# A nanobody against a MarR-type protein, mutation by mutation

The starting design is a 120-residue nanobody (VHH) that rests its three CDR loops and part of its framework against a mostly helical patch of the target, an HTH marR-type domain-containing protein.

Target sequence: MKTEDRLGLLLWFRLSRFYNKSIRETNQHLKEWNVSAAQFDVLAQVGGHNRLTQQELGNKLFVTKGNITQLLNKMEQLEWIHREQEGTTKYISLTEKGKALYEEIVPPQETFQAEQFQNLNVEERHQLLKLLKKLQ

Starting nanobody: QLQLVESGGGLVQPGGSLRLSCEASGFISSIRGAGWYRQAPGKQRELVAYITSRGSTYYADSVKGRFTISRDNAKNTVYLQMNSLRPEDTAIYYCAKLAIDEDGDPDLYWGKGTPVTVSS

Residues are numbered sequentially along each chain, not by an antibody scheme. CDR1 and CDR2 hydrogen-bond to target Glu104, CDR3 covers target Trp33 and pairs with target Lys97, and the framework leans on target Glu96 and Lys99. All structures and binding effects here are computed, and only experiments could confirm them.

## Glycines and the interface rim

What happens with R54Y, in CDR2, where binder Arg54 only grazes target His29, Glu32 and Pro108?

Result: The mutation is predicted to impair binding severely, and the starting design remains the current lead. The candidate cannot be placed reliably on the target, which the arginine's faint contacts do not explain.

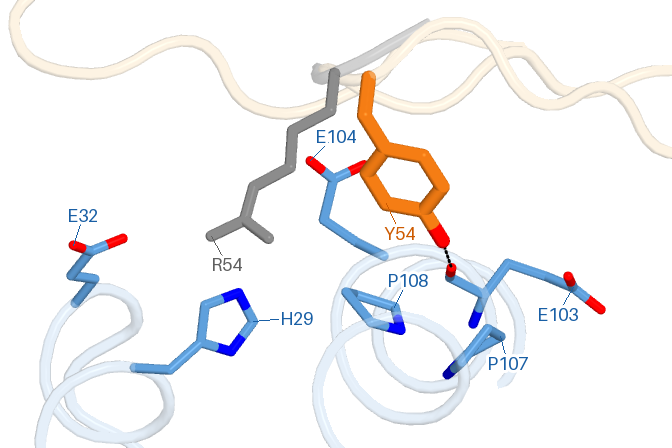
R54Y near target His29, Glu32, Glu103 and Pro108, with the old side chain gray, the new one orange and target residues blue. Dashes in these pictures mark polar contacts in a single prediction; a bond that most other predictions lack is treated as absent in the text.

How does G33R fare in CDR1, where the backbone of binder Gly33 hydrogen-bonds to target Glu104?

Result: This candidate is expected to be a weaker binder. The arginine forms a salt bridge with target Glu103 and lies against Ala100 and Glu104, but the backbone bond disappears and the framework loses some contact with target Glu96. A long side chain probably disturbs the close approach that glycine allows.

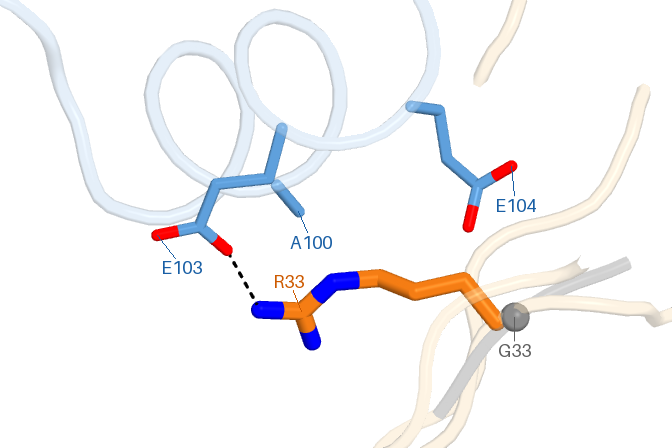
G33R beside target Ala100, Glu103 and Glu104.

What does G104E do in CDR3, where binder Gly104 brushes target Trp33 and Asn34?

Result: Predicted binding is essentially unchanged, and the mutation is not kept. The glutamate only skims target Asn34, so its charge seems to find no partner.

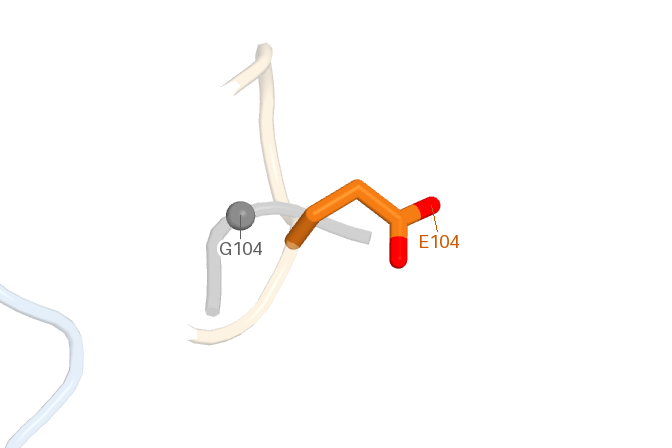
G104E, with no target residue close enough to draw.

And G104D, which puts a shorter acid in place of that same lightly touching glycine?

Result: Again the candidate is expected to match the current lead, which stays. The aspartate makes only slight contact with target Trp33 and Asn34, suggesting that either acid sits largely outside the interface.

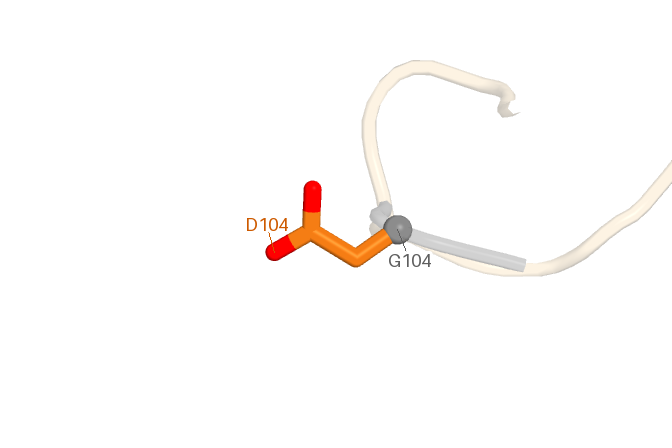
G104D, with no target residue within drawing range.

What follows when G33H and R54N come together, replacing the glycine bonded to target Glu104 and the arginine at the rim near target Glu32?

Result: A much weaker binder is expected, and no dependable pose emerges. Crowding by histidine would fit the behavior of G33R, but this pair does not separate the two mutations.

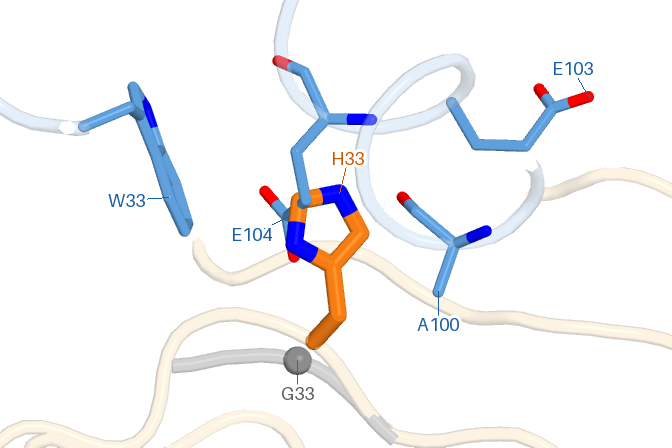
G33H laid onto the earlier design's pose, with target Trp33, Ala100, Glu103 and Glu104.

What if R54N, at the same rim position, is paired with Y58R, whose original tyrosine rests on target Lys99 and Glu103?

Result: The pair is predicted to leave binding about the same, and neither mutation is retained. Binder Arg58 forms a salt bridge with target Glu103 and binder Asn54 grazes target Pro108, while some framework contacts with target Glu96 and Lys99 vanish. The gain and losses may cancel.

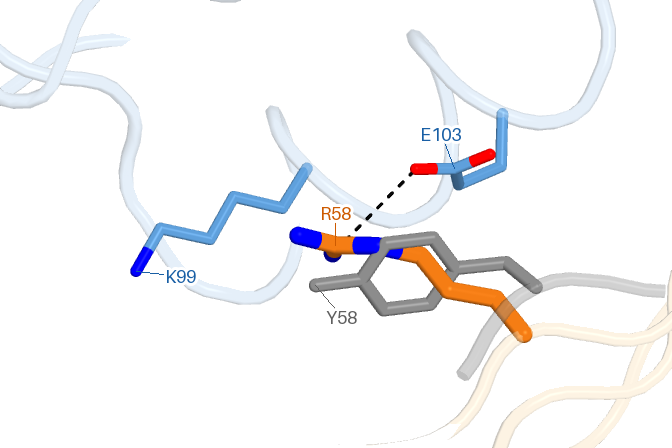
Y58R next to target Lys99 and Glu103.

## Around target Trp33 and Asn34

What is the effect of L98I with I100H in CDR3? Both original residues press on target Trp33, and binder Leu98 also meets target Ala100 and Glu104.

Result: Together they are predicted to impair binding greatly, leaving no trustworthy pose. Moving a side-chain branch and introducing a polar ring could spoil the hydrophobic cover over the tryptophan, though neither mutation can be singled out.

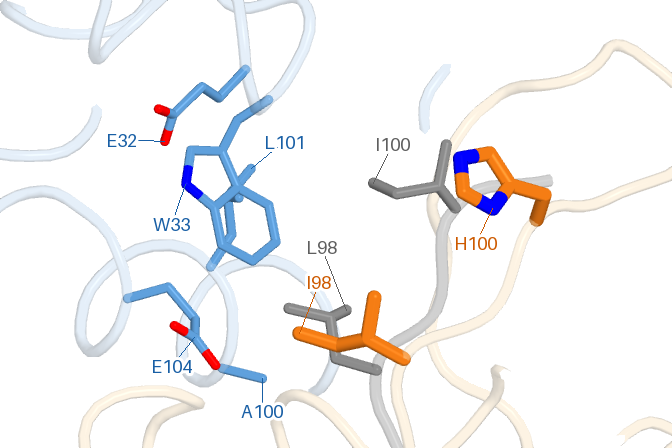
L98I and I100H laid onto the earlier design's pose, with target Glu32, Trp33, Ala100, Leu101 and Glu104.

How does D105N compare, given that binder Asp105 in CDR3 hydrogen-bonds to target Asn34?

Result: D105N is predicted to improve binding, and this candidate becomes the current lead. The asparagine keeps a hydrogen bond to the same partner, so the contacts alone do not explain the gain. A neutral amide may be easier to shield from water than a charged carboxylate.

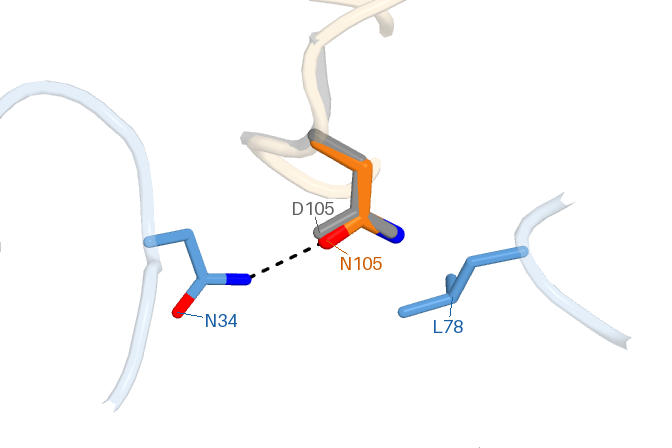
D105N with target Asn34 and Leu78.

What does R54N do alone, now that binder Arg54 forms a salt bridge with target Glu32 in the current lead?

Result: Little change in binding is expected, and the arginine stays. The asparagine makes no lasting contact with the target, which suggests that the salt bridge contributes little, as is common for exposed ion pairs.

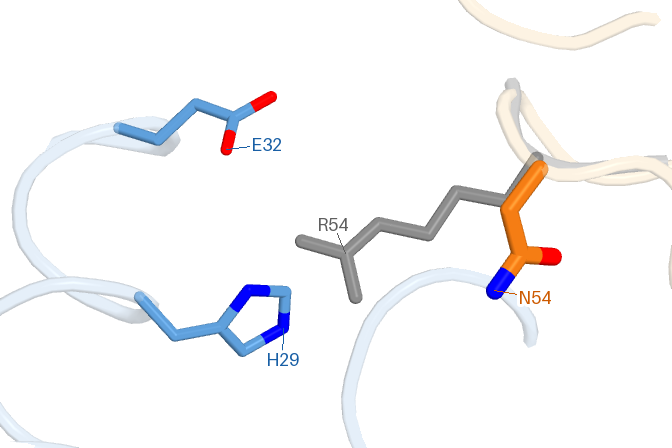
R54N near target His29 and Glu32.

What about S53I with P106G? Binder Ser53 hydrogen-bonds to target Glu104 through both backbone and side chain, while binder Pro106 nestles against target Trp33, Trp80 and Leu101.

Result: The candidate is expected to be a weaker binder. The isoleucine keeps only the backbone bond, and the glycine scarcely reaches target Lys97 and Leu101. Losing the serine hydroxyl, the proline's packing and rigidity, or both could be responsible.

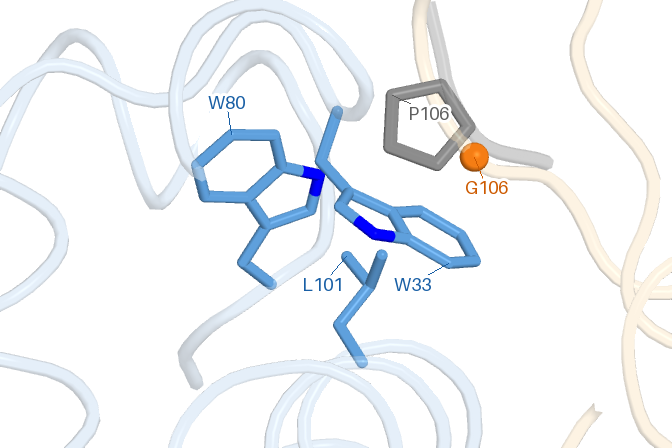
P106G with target Trp33, Trp80 and Leu101.

Does R32L make a difference in CDR1, where binder Arg32 lies against target Trp33?

Result: Binding is predicted to hold steady, and the current lead is unchanged. Leucine lies against the same ring, so this contact probably relies on hydrocarbon surface more than on positive charge.

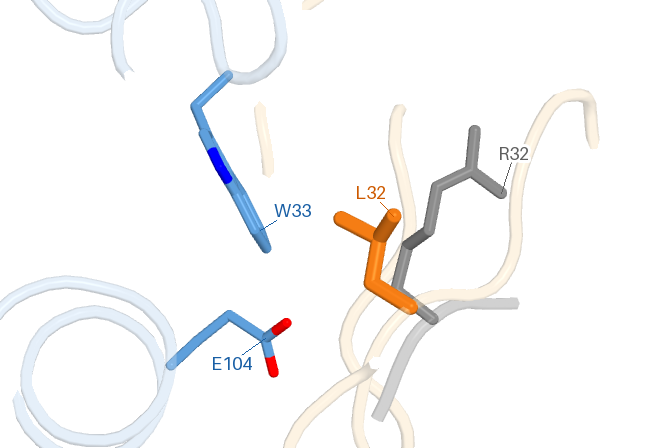
R32L beside target Trp33 and Glu104.

## CDR2 and its neighbors

How does R54Y behave in a design carrying D105N, where binder Arg54 pairs with target Glu32?

Result: Here it is expected to give a stronger binder, and R54Y joins the current lead. The tyrosine hydrogen-bonds to the backbone of target Glu103 and packs against Glu104 and Pro108, although the binder loses contact with target Lys99 and a hydrogen bond to target Glu96. The ring may fit this rim better than a flexible arginine, but only in some contexts: the same mutation was strongly disfavored in the starting design, and the contacts do not explain the reversal.

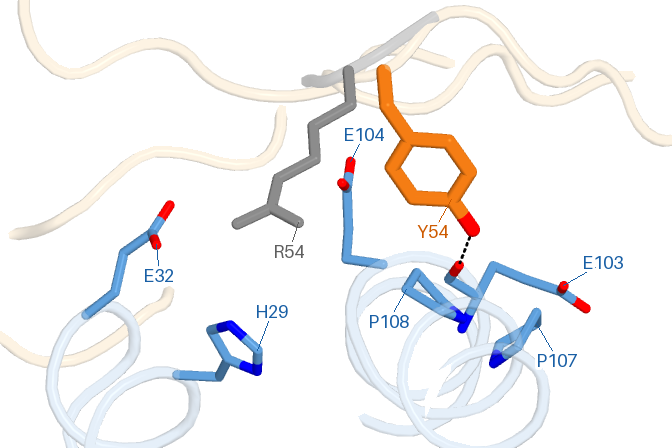
R54Y among target His29, Glu32, Glu103, Glu104, Pro107 and Pro108.

What comes of S30G in CDR1, where binder Ser30 has no consistent contact with the target?

Result: The predicted effect is neutral, and the serine remains. Glycine makes no lasting contact either, so this side chain seems to matter little to the interface.

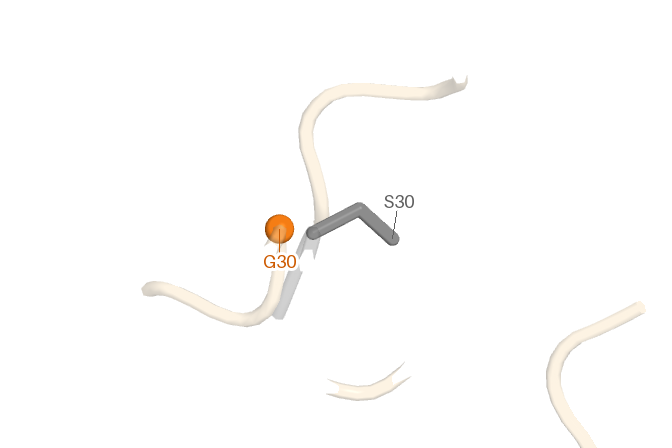
S30G, with no target residue near enough to show.

What do T52S and T57I do together in CDR2? Binder Thr52 now rests on target Glu103, while binder Thr57 has no regular partner on the target.

Result: The pair is predicted to improve binding, and both mutations enter the current lead. Binder Ser52 meets target Glu104, and binder Ile57 stays clear of the target. Framework residues Tyr37, Arg45 and Leu47 recover contacts with target Glu96 and Lys99, while binder Tyr54 trades target Glu103 and Glu104 for His29, Glu32 and Trp33. The smaller serine may let the nanobody settle differently, though T57I could also contribute.

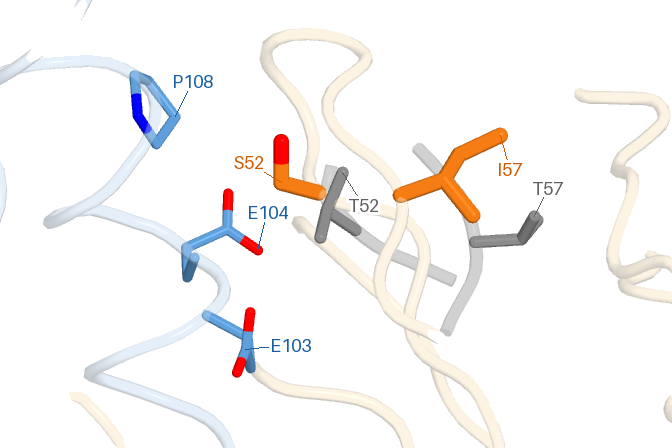
T52S and T57I with target Glu103, Glu104 and Pro108.

## Along the target helix from Glu96 to Glu104

What happens when S52T restores the threonine and D107T accompanies it? Binder Ser52 touches target Glu104, and binder Asp107 in CDR3 forms a salt bridge with target Lys97.

Result: This combination is predicted to impair binding. Binder Thr107 hardly reaches the lysine, binder Thr52 returns to target Glu103, and the recovered framework contacts slip away. Both the missing charge and the altered seating are plausible causes.

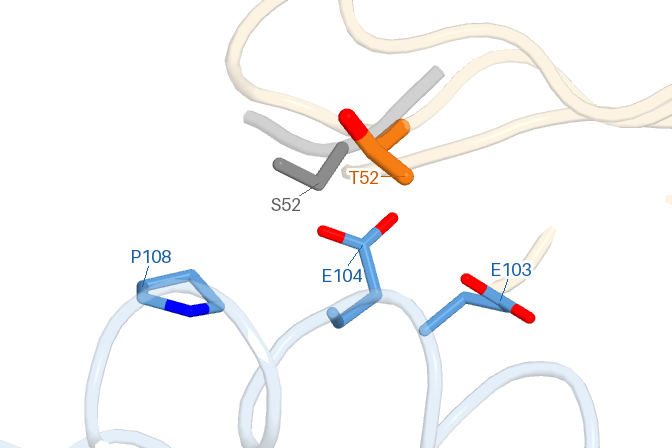
S52T near target Glu103, Glu104 and Pro108.

How does Y58N fare, replacing the CDR2 tyrosine that lies across target Lys99 and Glu103?

Result: A weaker binder is expected. The asparagine only brushes target Glu103, and the framework again loses contacts with target Glu96 and Lys99. Since arginine was tolerated here alongside R54N, the position may need reach more than an aromatic ring.

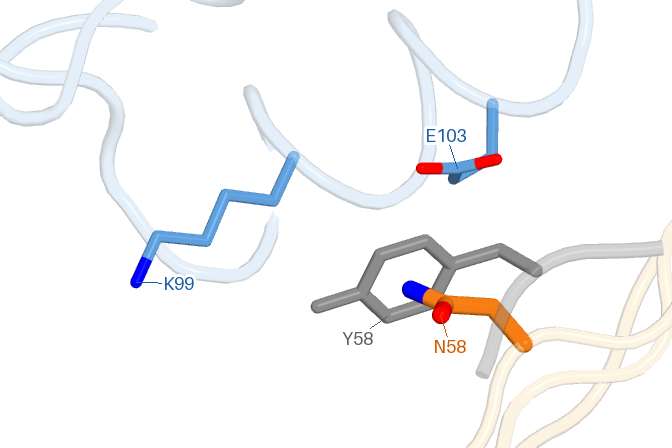
Y58N beside target Lys99 and Glu103.

What of G33R combined with the reversion N105D? Binder Gly33 bonds through its backbone to target Glu104, and binder Asn105 hydrogen-bonds to target Asn34.

Result: These mutations are predicted to impair binding sharply. The nanobody adopts a different pose, with its Arg33 paired to target Glu110 and its Asp105 just reaching target Lys133. Each of these residues was the less favored choice in an earlier single comparison, so both may contribute.

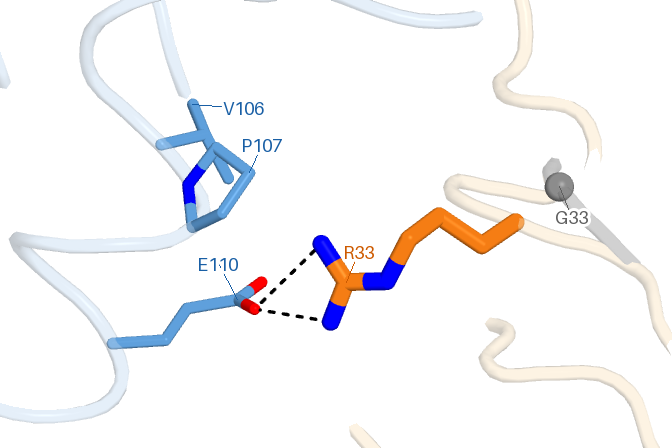
G33R with the old binder laid onto the new pose, showing target Val106, Pro107 and Glu110.

What does D107T do by itself, replacing the aspartate paired with target Lys97?

Result: The candidate is expected to be a weaker binder than the current lead. The threonine has no stable target contact, and binder Tyr54 and Ser56 lose their packing against target Trp33 and Pro108, respectively. The salt bridge appears to matter, and a neutral hydroxyl is probably a poor substitute.

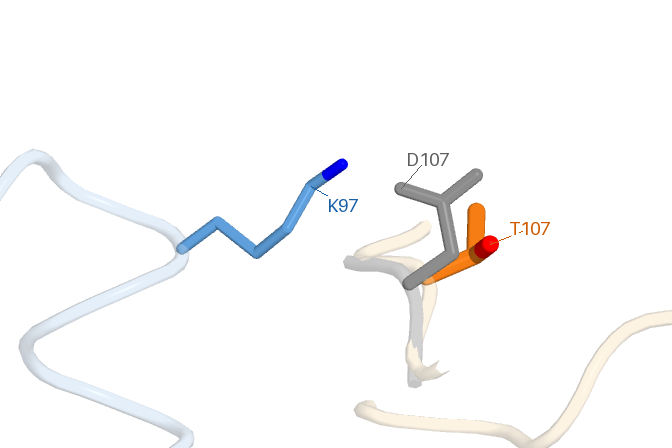
D107T with target Lys97.

## The whole interface

The best design carries T52S, R54Y, T57I and D105N. It is expected to be a much stronger binder than the starting nanobody, and its interface is modelled with confidence.

Final sequence: QLQLVESGGGLVQPGGSLRLSCEASGFISSIRGAGWYRQAPGKQRELVAYISSYGSIYYADSVKGRFTISRDNAKNTVYLQMNSLRPEDTAIYYCAKLAIDEDGNPDLYWGKGTPVTVSS

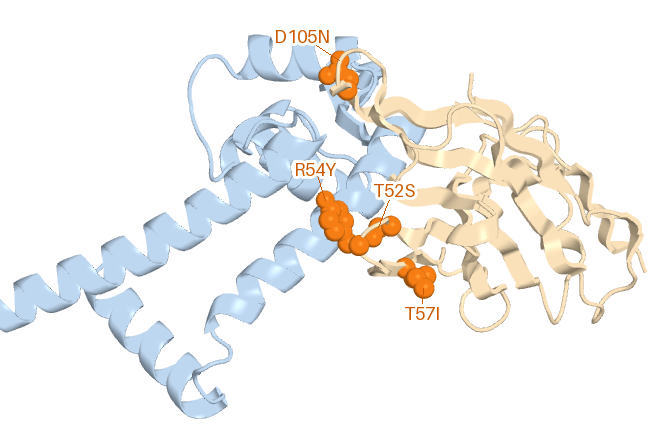
The final complex, with the target pale blue, the binder pale orange and side chains that differ from the start as orange spheres.

The predictions favor a binder that surrounds target Glu104 with hydrogen bonds, from the backbone of its Gly33 and from its Tyr50 and Ser53. They also favor nonpolar cover for target Trp33, supplied by binder Leu98, Ile100 and Pro106, although those residues and Ser53 were changed only in double mutants. Elsewhere on the binder, they prefer an acid at 107 for target Lys97, a neutral amide at 105 for target Asn34, and a long side chain at 58 for target Glu103.

Tyrosine at binder position 54 is favored with Asn105 present, and Ser52 is favored as a pair with Ile57, in a pose that keeps the framework against target Glu96 and Lys99. Binder positions 30, 32 and 104 tolerate the substitutions tried. The predictions argue against adding bulk at binder position 33, shortening 58, removing the charge at 107 or disturbing the hydrophobic residues of CDR3.